User: The target is a MarR family DNA-binding transcriptional regulator from Pseudonocardiaceae: MTLIEQHEDDYSDRSLIRQLRRLTVETDRFSDVLRETLGMHRTDFSALAVIMDSAGAGKPLSPGELSELLHLSPSATTALLDRLEAGGYVRRDRSPTDRRRVELHLRAQVQRSGRDFFAPLGEQYAAAWAHFDDAERAVIARFLYASIEATVRGRKALPTASDDLPGAET

The starting design is a minibinder: SKKAKKAIASLDEMIKELNEDKLSPVIFKLMNLKAAYMDNKEIRDLGQEVIDVLEEEGDKEKGLKLLEEIKKIVES

Modelled complex:
Amino acid sequence: MTLIEQHEDDYSDRSLIRQLRRLTVETDRFSDVLRETLGMHRTDFSALAVIMDSAGAGKPLSPGELSELLHLSPSATTALLDRLEAGGYVRRDRSPTDRRRVELHLRAQVQRSGRDFFAPLGEQYAAAWAHFDDAERAVIARFLYASIEATVRGRKALPTASDDLPGAET
Amino acid sequence: SKKAKKAIASLDEMIKELNEDKLSPVIFKLMNLKAAYMDNKEIRDLGQEVIDVLEEEGDKEKGLKLLEEIKKIVES
């Protein structure tokens, strides 16, 4: 495929959604290669990625929240976390503000040793983004933030298998 | 076993990478090895010792020695 279908619609919702989908496909391909390079099981890698993302957002996950995000049983989640803790990827701590809550944190050795694997992708992005000025970057950042939030809202609007039929029934 | 064969291949690659001064791949493979052998405290402890030796002491030769020791345990 080579041609833009509609020149006037290069920034239409349809075109933007298509480009986001293409980016998702390519980042998933990159993640699959990285996972294979690290020798990690797919579920363990997914858990690590989700824990890392939540830590970056400043809101550490509980094991229960991880279970929900990955669609795993509680026992499968415990087994997974035991493996990740044994590997030195994560630690489980009580929340400083709620003693009943267990929070998942990345161990520092993950971040220190992971830099080399991400550096080549970062270099490719830096090269691709080199010509965007600050004003353009500000717009792109707003677009990405809005797109992430819309995706989260869209996912949360989907029915879950564990919902009783009308979770919002009055 | 299939698990042991995978671990030996990973340990051989770690030895090669450490000789090439590629620390990050070695450290990540060690974390994965520890996770795969979570029910084997000896392997987990030795794996963490390699990480600590490489990151804190920078002792490549001790790291290589410990990797060979882990390999022998996996082979047995």

Where do they meet?

Reply: The binder's second helix lies across target Leu38, Tyr89, Val110 and Phe117, with Arg83 to one side and Asp116 to the other. Its third helix reaches target Gln109 and Arg112. Every structure and outcome here is computed, and none is a binding measurement.

User: What does the binder mutation Met31Gly do?

Reply: Predicted affinity is higher, making this candidate the incumbent, or best so far. The methionine rested against target Gly87, Tyr89, Gln109 and Val110, whereas glycine only grazes that surface. Binder Phe28 gains contact with target Met40 and a backbone hydrogen bond to Tyr89, so removing bulk may let the helix settle better.

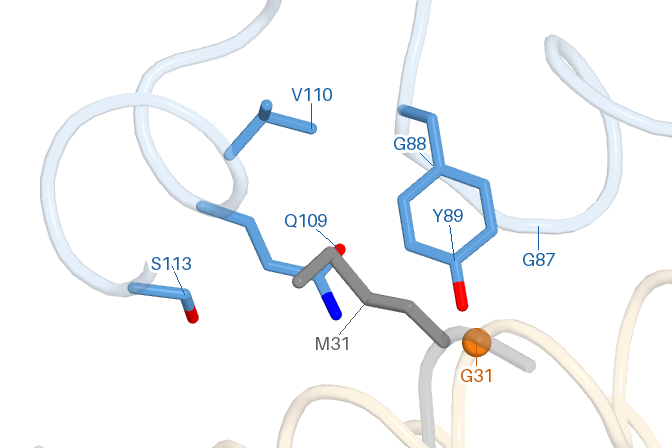
Met31Gly near target Gly87, Tyr89 and Val110, with the old side chain gray, the new residue orange and the target blue. Throughout, dashed lines are the polar contacts of just the one model drawn; only those that persist from model to model count as bonds in the text.

User: And Lys34Glu?

Reply: It is expected to reduce affinity sharply. The lysine lay against target Gly87, and the candidate has no reliable binding pose. A carboxylate may be unwelcome beside the backbone carbonyls at that helix end.

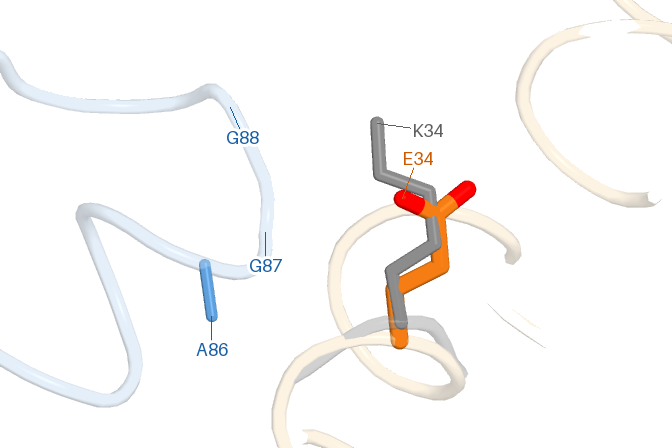
Lys34Glu, overlaid on the earlier pose, near target Ala86 and Gly87.

User: What about Lys29Ser with Asn32Ser?

Reply: Predicted affinity is much lower. Binder Lys29 hydrogen-bonded to the target's Thr37 backbone and leaned on Leu38; serine scarcely reaches either. Binder Ser32 keeps the backbone bond to target Tyr89 and adds one to Gly39. That casts suspicion on Lys29Ser, though neither mutation is isolated.

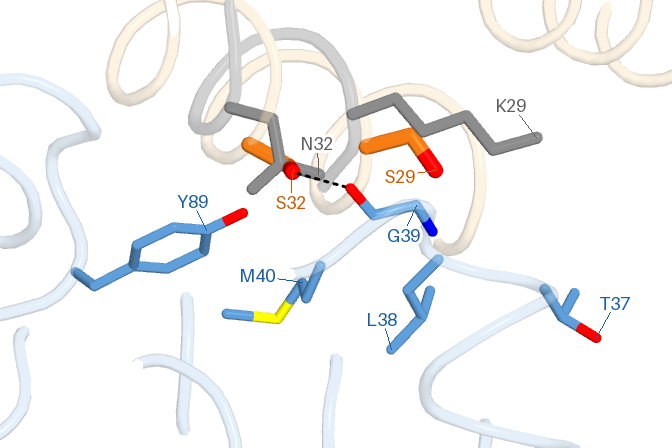
Lys29Ser and Asn32Ser near target Thr37, Leu38, Gly39 and Tyr89.

User: How does Pro25Phe fare?

Reply: It is expected to enhance affinity and is carried forward. Proline only brushed target Leu38 and Phe117, while phenylalanine sits against both and Thr37. The ring probably covers nonpolar surface that was left exposed.

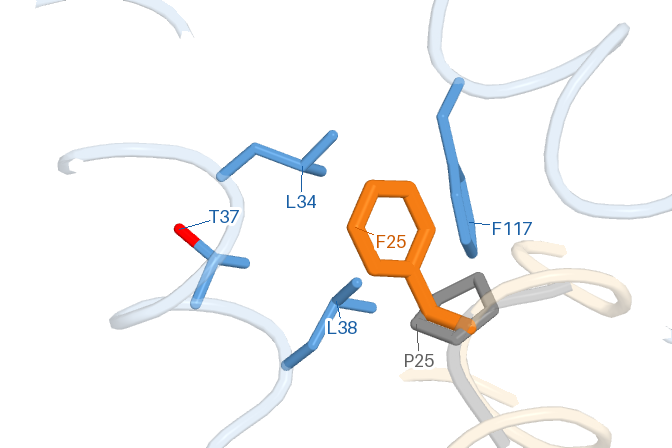
Pro25Phe near target Thr37, Leu38 and Phe117.

User: And Phe28Leu?

Reply: Predicted affinity is lower, so the incumbent stays. Leucine retains target Leu38, Tyr89 and Phe117 but loses Met40 and Leu48, with nothing in exchange. Its short, branched side chain may fill this hydrophobic pocket less well.

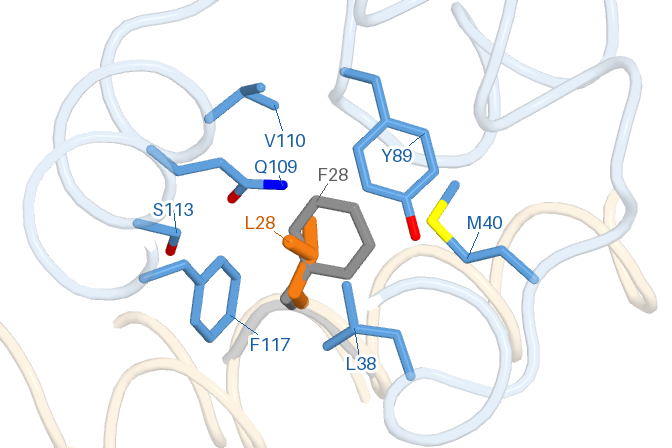
Phe28Leu near target Leu38, Met40, Tyr89 and Phe117.

User: What about Phe28Met with Lys34Met?

Reply: Predicted affinity is higher, and both mutations join the incumbent. Binder Met28 also gives up target Met40 and Leu48, but picks up Val110 and Ser113, perhaps because a flexible chain adapts to the pocket. Binder Met34 touches target Gly87 as lysine did. Either mutation could be responsible.

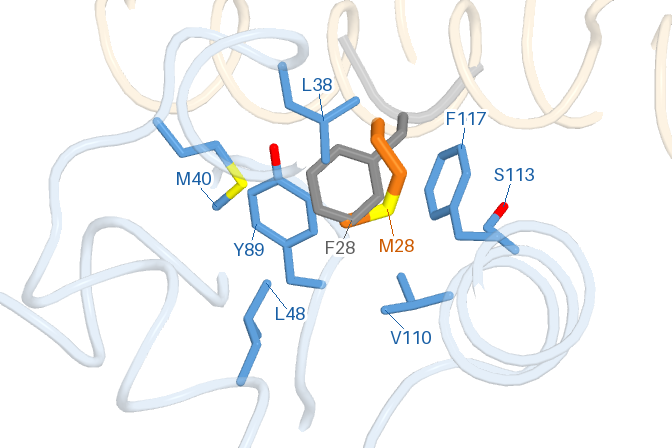
Phe28Met near target Leu38, Tyr89, Val110, Ser113 and Phe117.

User: What do Gly31Lys and Glu55Pro do?

Reply: Together they are expected to reduce affinity greatly. Binder Lys31 meets target Gly87, Tyr89 and Val110 and hydrogen-bonds to the Gly88 backbone, but restores bulk where removing it helped. Binder Pro55 loses target Gln109 and the Arg112 salt bridge, and may distort the third helix. Both could contribute.

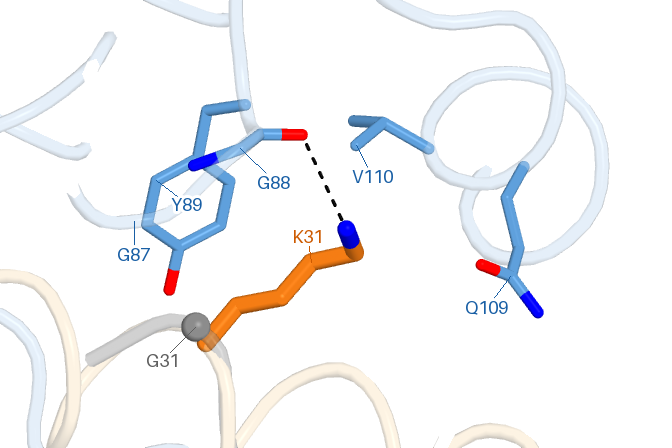
Gly31Lys near target Gly87, Gly88, Tyr89 and Val110.

User: And Met28Glu with Glu55Lys?

Reply: Predicted affinity is far lower, and no dependable pose emerges. Binder Glu28 would bury a charge among target Leu38, Tyr89 and Phe117, while binder Lys55 would face target Arg112 with like charge. Either is a plausible cause.

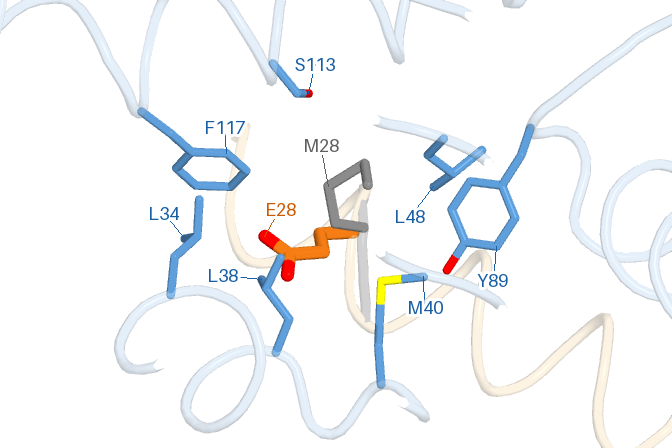
Met28Glu, overlaid on the earlier pose, near target Leu38, Tyr89 and Phe117.

User: How about Asn32Tyr?

Reply: Predicted affinity is essentially unchanged, so the incumbent keeps asparagine. Tyrosine trades a hydrogen bond to the target's Gly39 backbone for bonds to Asp44 and the His41 backbone, while holding on to Met40 and Tyr89. The new bonds may only repay the cost of displacing water.

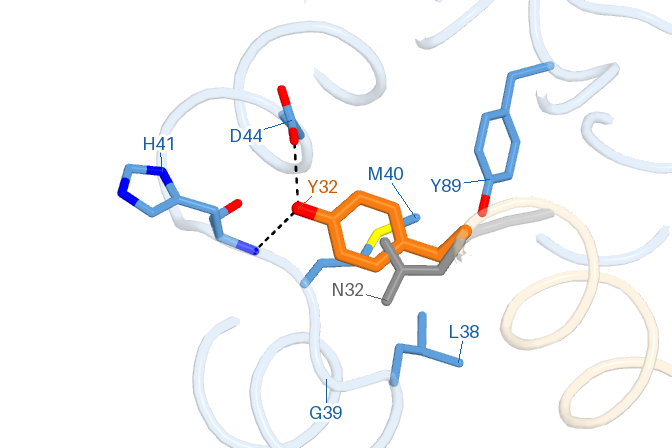
Asn32Tyr near target Gly39, His41, Asp44 and Tyr89.

User: And Ile27Gly with Met38Tyr?

Reply: This candidate is expected to reduce affinity. Binder Ile27 rested on target Gln109, which glycine hardly reaches, and binder Ile51 and Glu55 lose that contact too. In the binder's loop, Met38 lay across target Asp82, Arg83 and Ala86; tyrosine just skims Ala86. Either loss could matter, as could glycine loosening the helix.

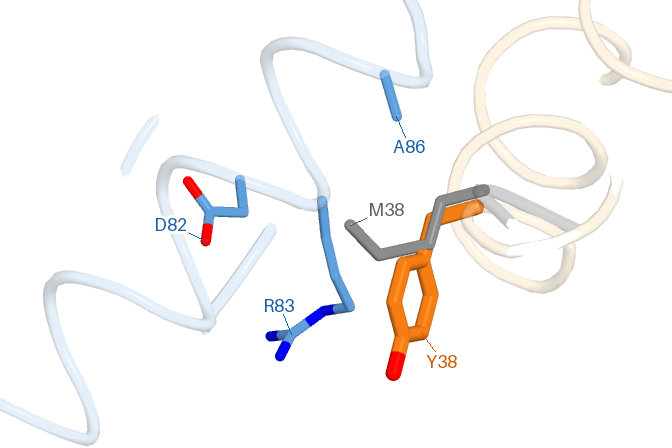
Met38Tyr near target Asp82, Arg83 and Ala86.

User: What about Glu13Lys with Ser24Lys?

Reply: Predicted affinity is lower. Binder position 13 makes no lasting target contact with either residue. Binder Lys24 still touches target Ser113 and Phe117, but lacks serine's hydrogen bond to Asp116, and binder Phe25 slips off target Leu38. Position 24 is the likelier cause, though an indirect effect from 13 is possible.

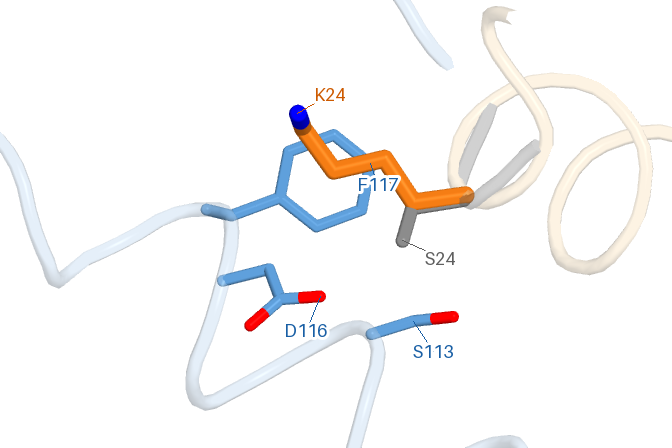
Ser24Lys near target Ser113, Asp116 and Phe117.

User: And Met38Ile with Glu55Ile?

Reply: Predicted affinity is about level, and neither is kept. Binder Ile38 holds target Asp82 and Ala86 but drops Arg83. Binder Ile55 stays against target Gln109 without the Arg112 salt bridge, suggesting that bridge is dispensable unless the mutations offset each other.

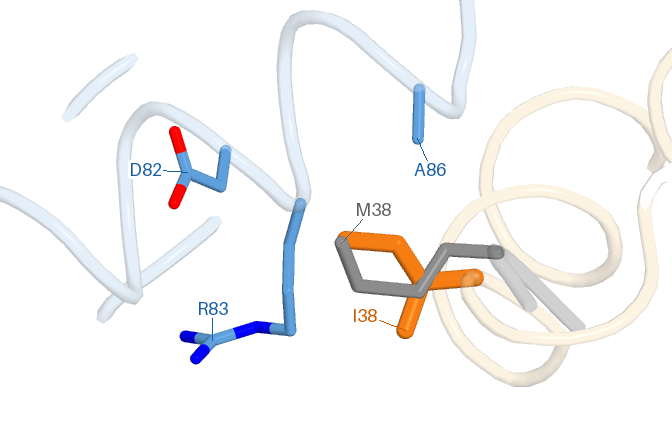
Met38Ile near target Asp82, Arg83 and Ala86.

User: What do Met38Phe and Arg44Ser do?

Reply: The pair is expected to reduce affinity. Like tyrosine, binder Phe38 leaves target Asp82 and Arg83 and only grazes Ala86. Binder Ser44 loses arginine's faint touch on target Ala86, and binder Met34 comes off target Gly87. Rings may fit poorly at 38, but neither appears alone.

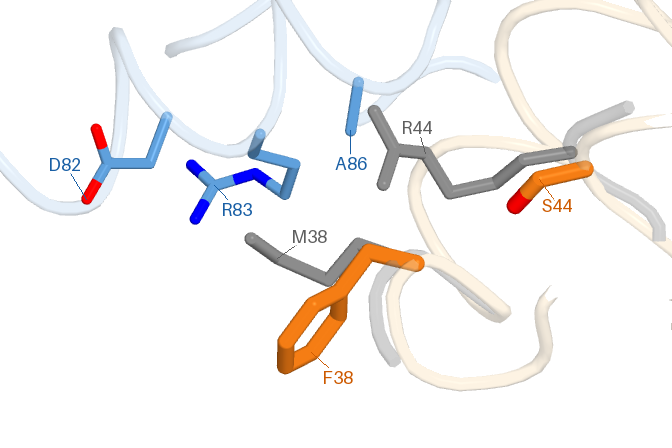
Met38Phe and Arg44Ser near target Asp82, Arg83 and Ala86.

User: And Ala35Tyr?

Reply: Predicted affinity is much lower. Both residues contact target Arg83, but with tyrosine, binder Met38 loses target Asp82 and Arg83. Although binder Asn32 gains hydrogen bonds to target Leu38 and Tyr89, the ring probably crowds a spot sized for alanine.

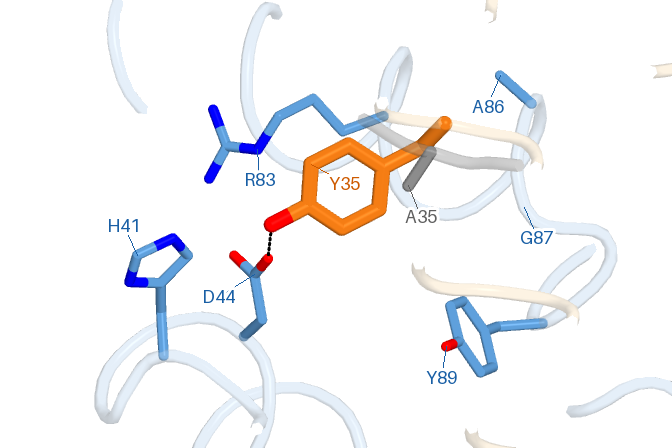
Ala35Tyr near target Asp44, Arg83 and Tyr89.

User: How about Ser24Arg with Phe25Tyr?

Reply: They are expected to reduce affinity. Binder Arg24 replaces serine's hydrogen bond to target Asp116 with a salt bridge, but comes near the target's positive Arg112. Binder Tyr25 keeps phenylalanine's contacts with target Thr37, Leu38 and Phe117. Repulsion or the added hydroxyl could be the cost.

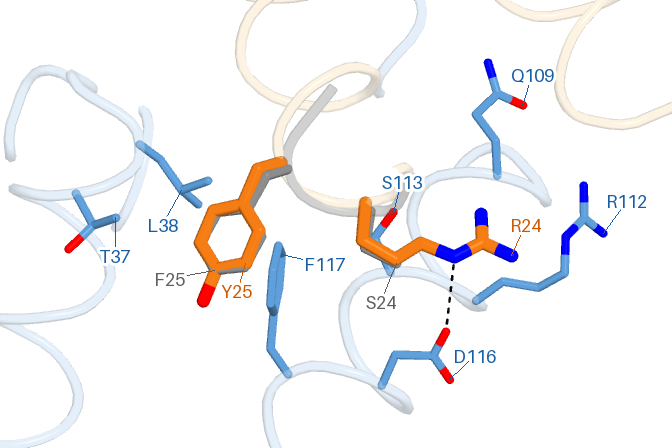
Ser24Arg and Phe25Tyr near target Leu38, Arg112, Asp116 and Phe117.

User: And Met38Glu?

Reply: Predicted affinity barely moves, so the incumbent stands. Glutamate keeps contact with target Arg83, without a salt bridge, and loses Asp82 and Ala86. Methionine's contacts here seem replaceable.

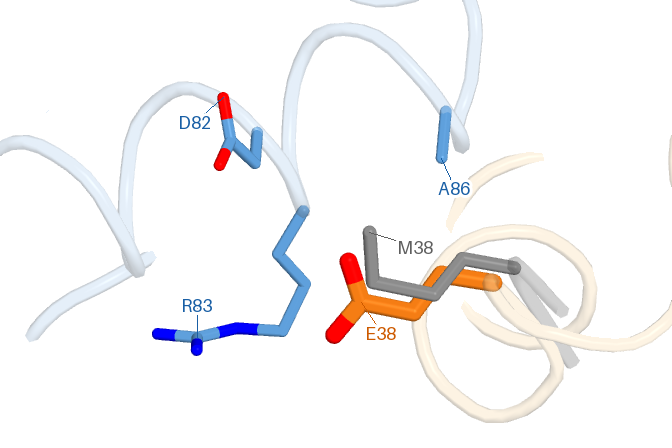
Met38Glu near target Asp82, Arg83 and Ala86.

User: Which design is best overall?

Reply: The one carrying Pro25Phe, Phe28Met, Met31Gly and Lys34Met, with a confidently modelled interface and predicted affinity far higher than at the start: SKKAKKAIASLDEMIKELNEDKLSFVIMKLGNLMAAYMDNKEIRDLGQEVIDVLEEEGDKEKGLKLLEEIKKIVES

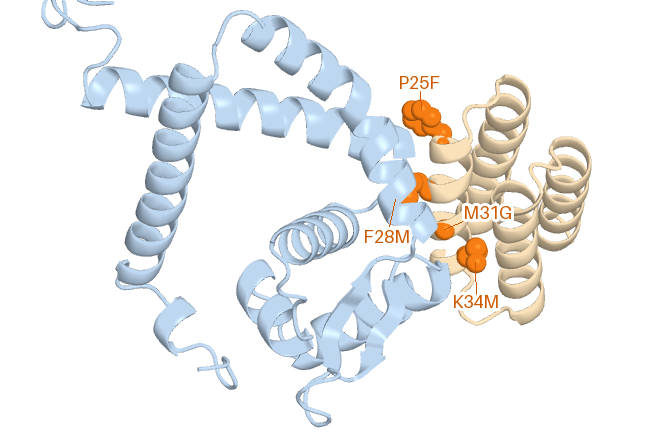
The final complex, with the target pale blue, the binder pale orange and side chains that differ from the start as orange spheres.

User: What does this target want from a binder?

Reply: The predictions favor hydrophobic side chains at binder positions 25 and 28, covering target Leu38, Tyr89 and Phe117: phenylalanine at 25, and methionine or phenylalanine over leucine at 28. They also favor small residues where the helix runs close to the target, with glycine at 31 and alanine at 35. Lysine or methionine suits 34, while glutamate there and tyrosine at 35 are mutations to avoid.

On evidence from paired mutations only, they favor keeping binder Ser24 for its hydrogen bond to target Asp116, Ile27 against target Gln109 and Lys29 against target Leu38. With the same caution, they disfavor long positive residues at binder positions 24 and 31, glutamate at 28, rings at 38, and proline or lysine at 55. There is latitude for tyrosine at 32, glutamate at 38, and isoleucine at 38 and 55 together, but extra contacts alone do not guarantee higher predicted affinity.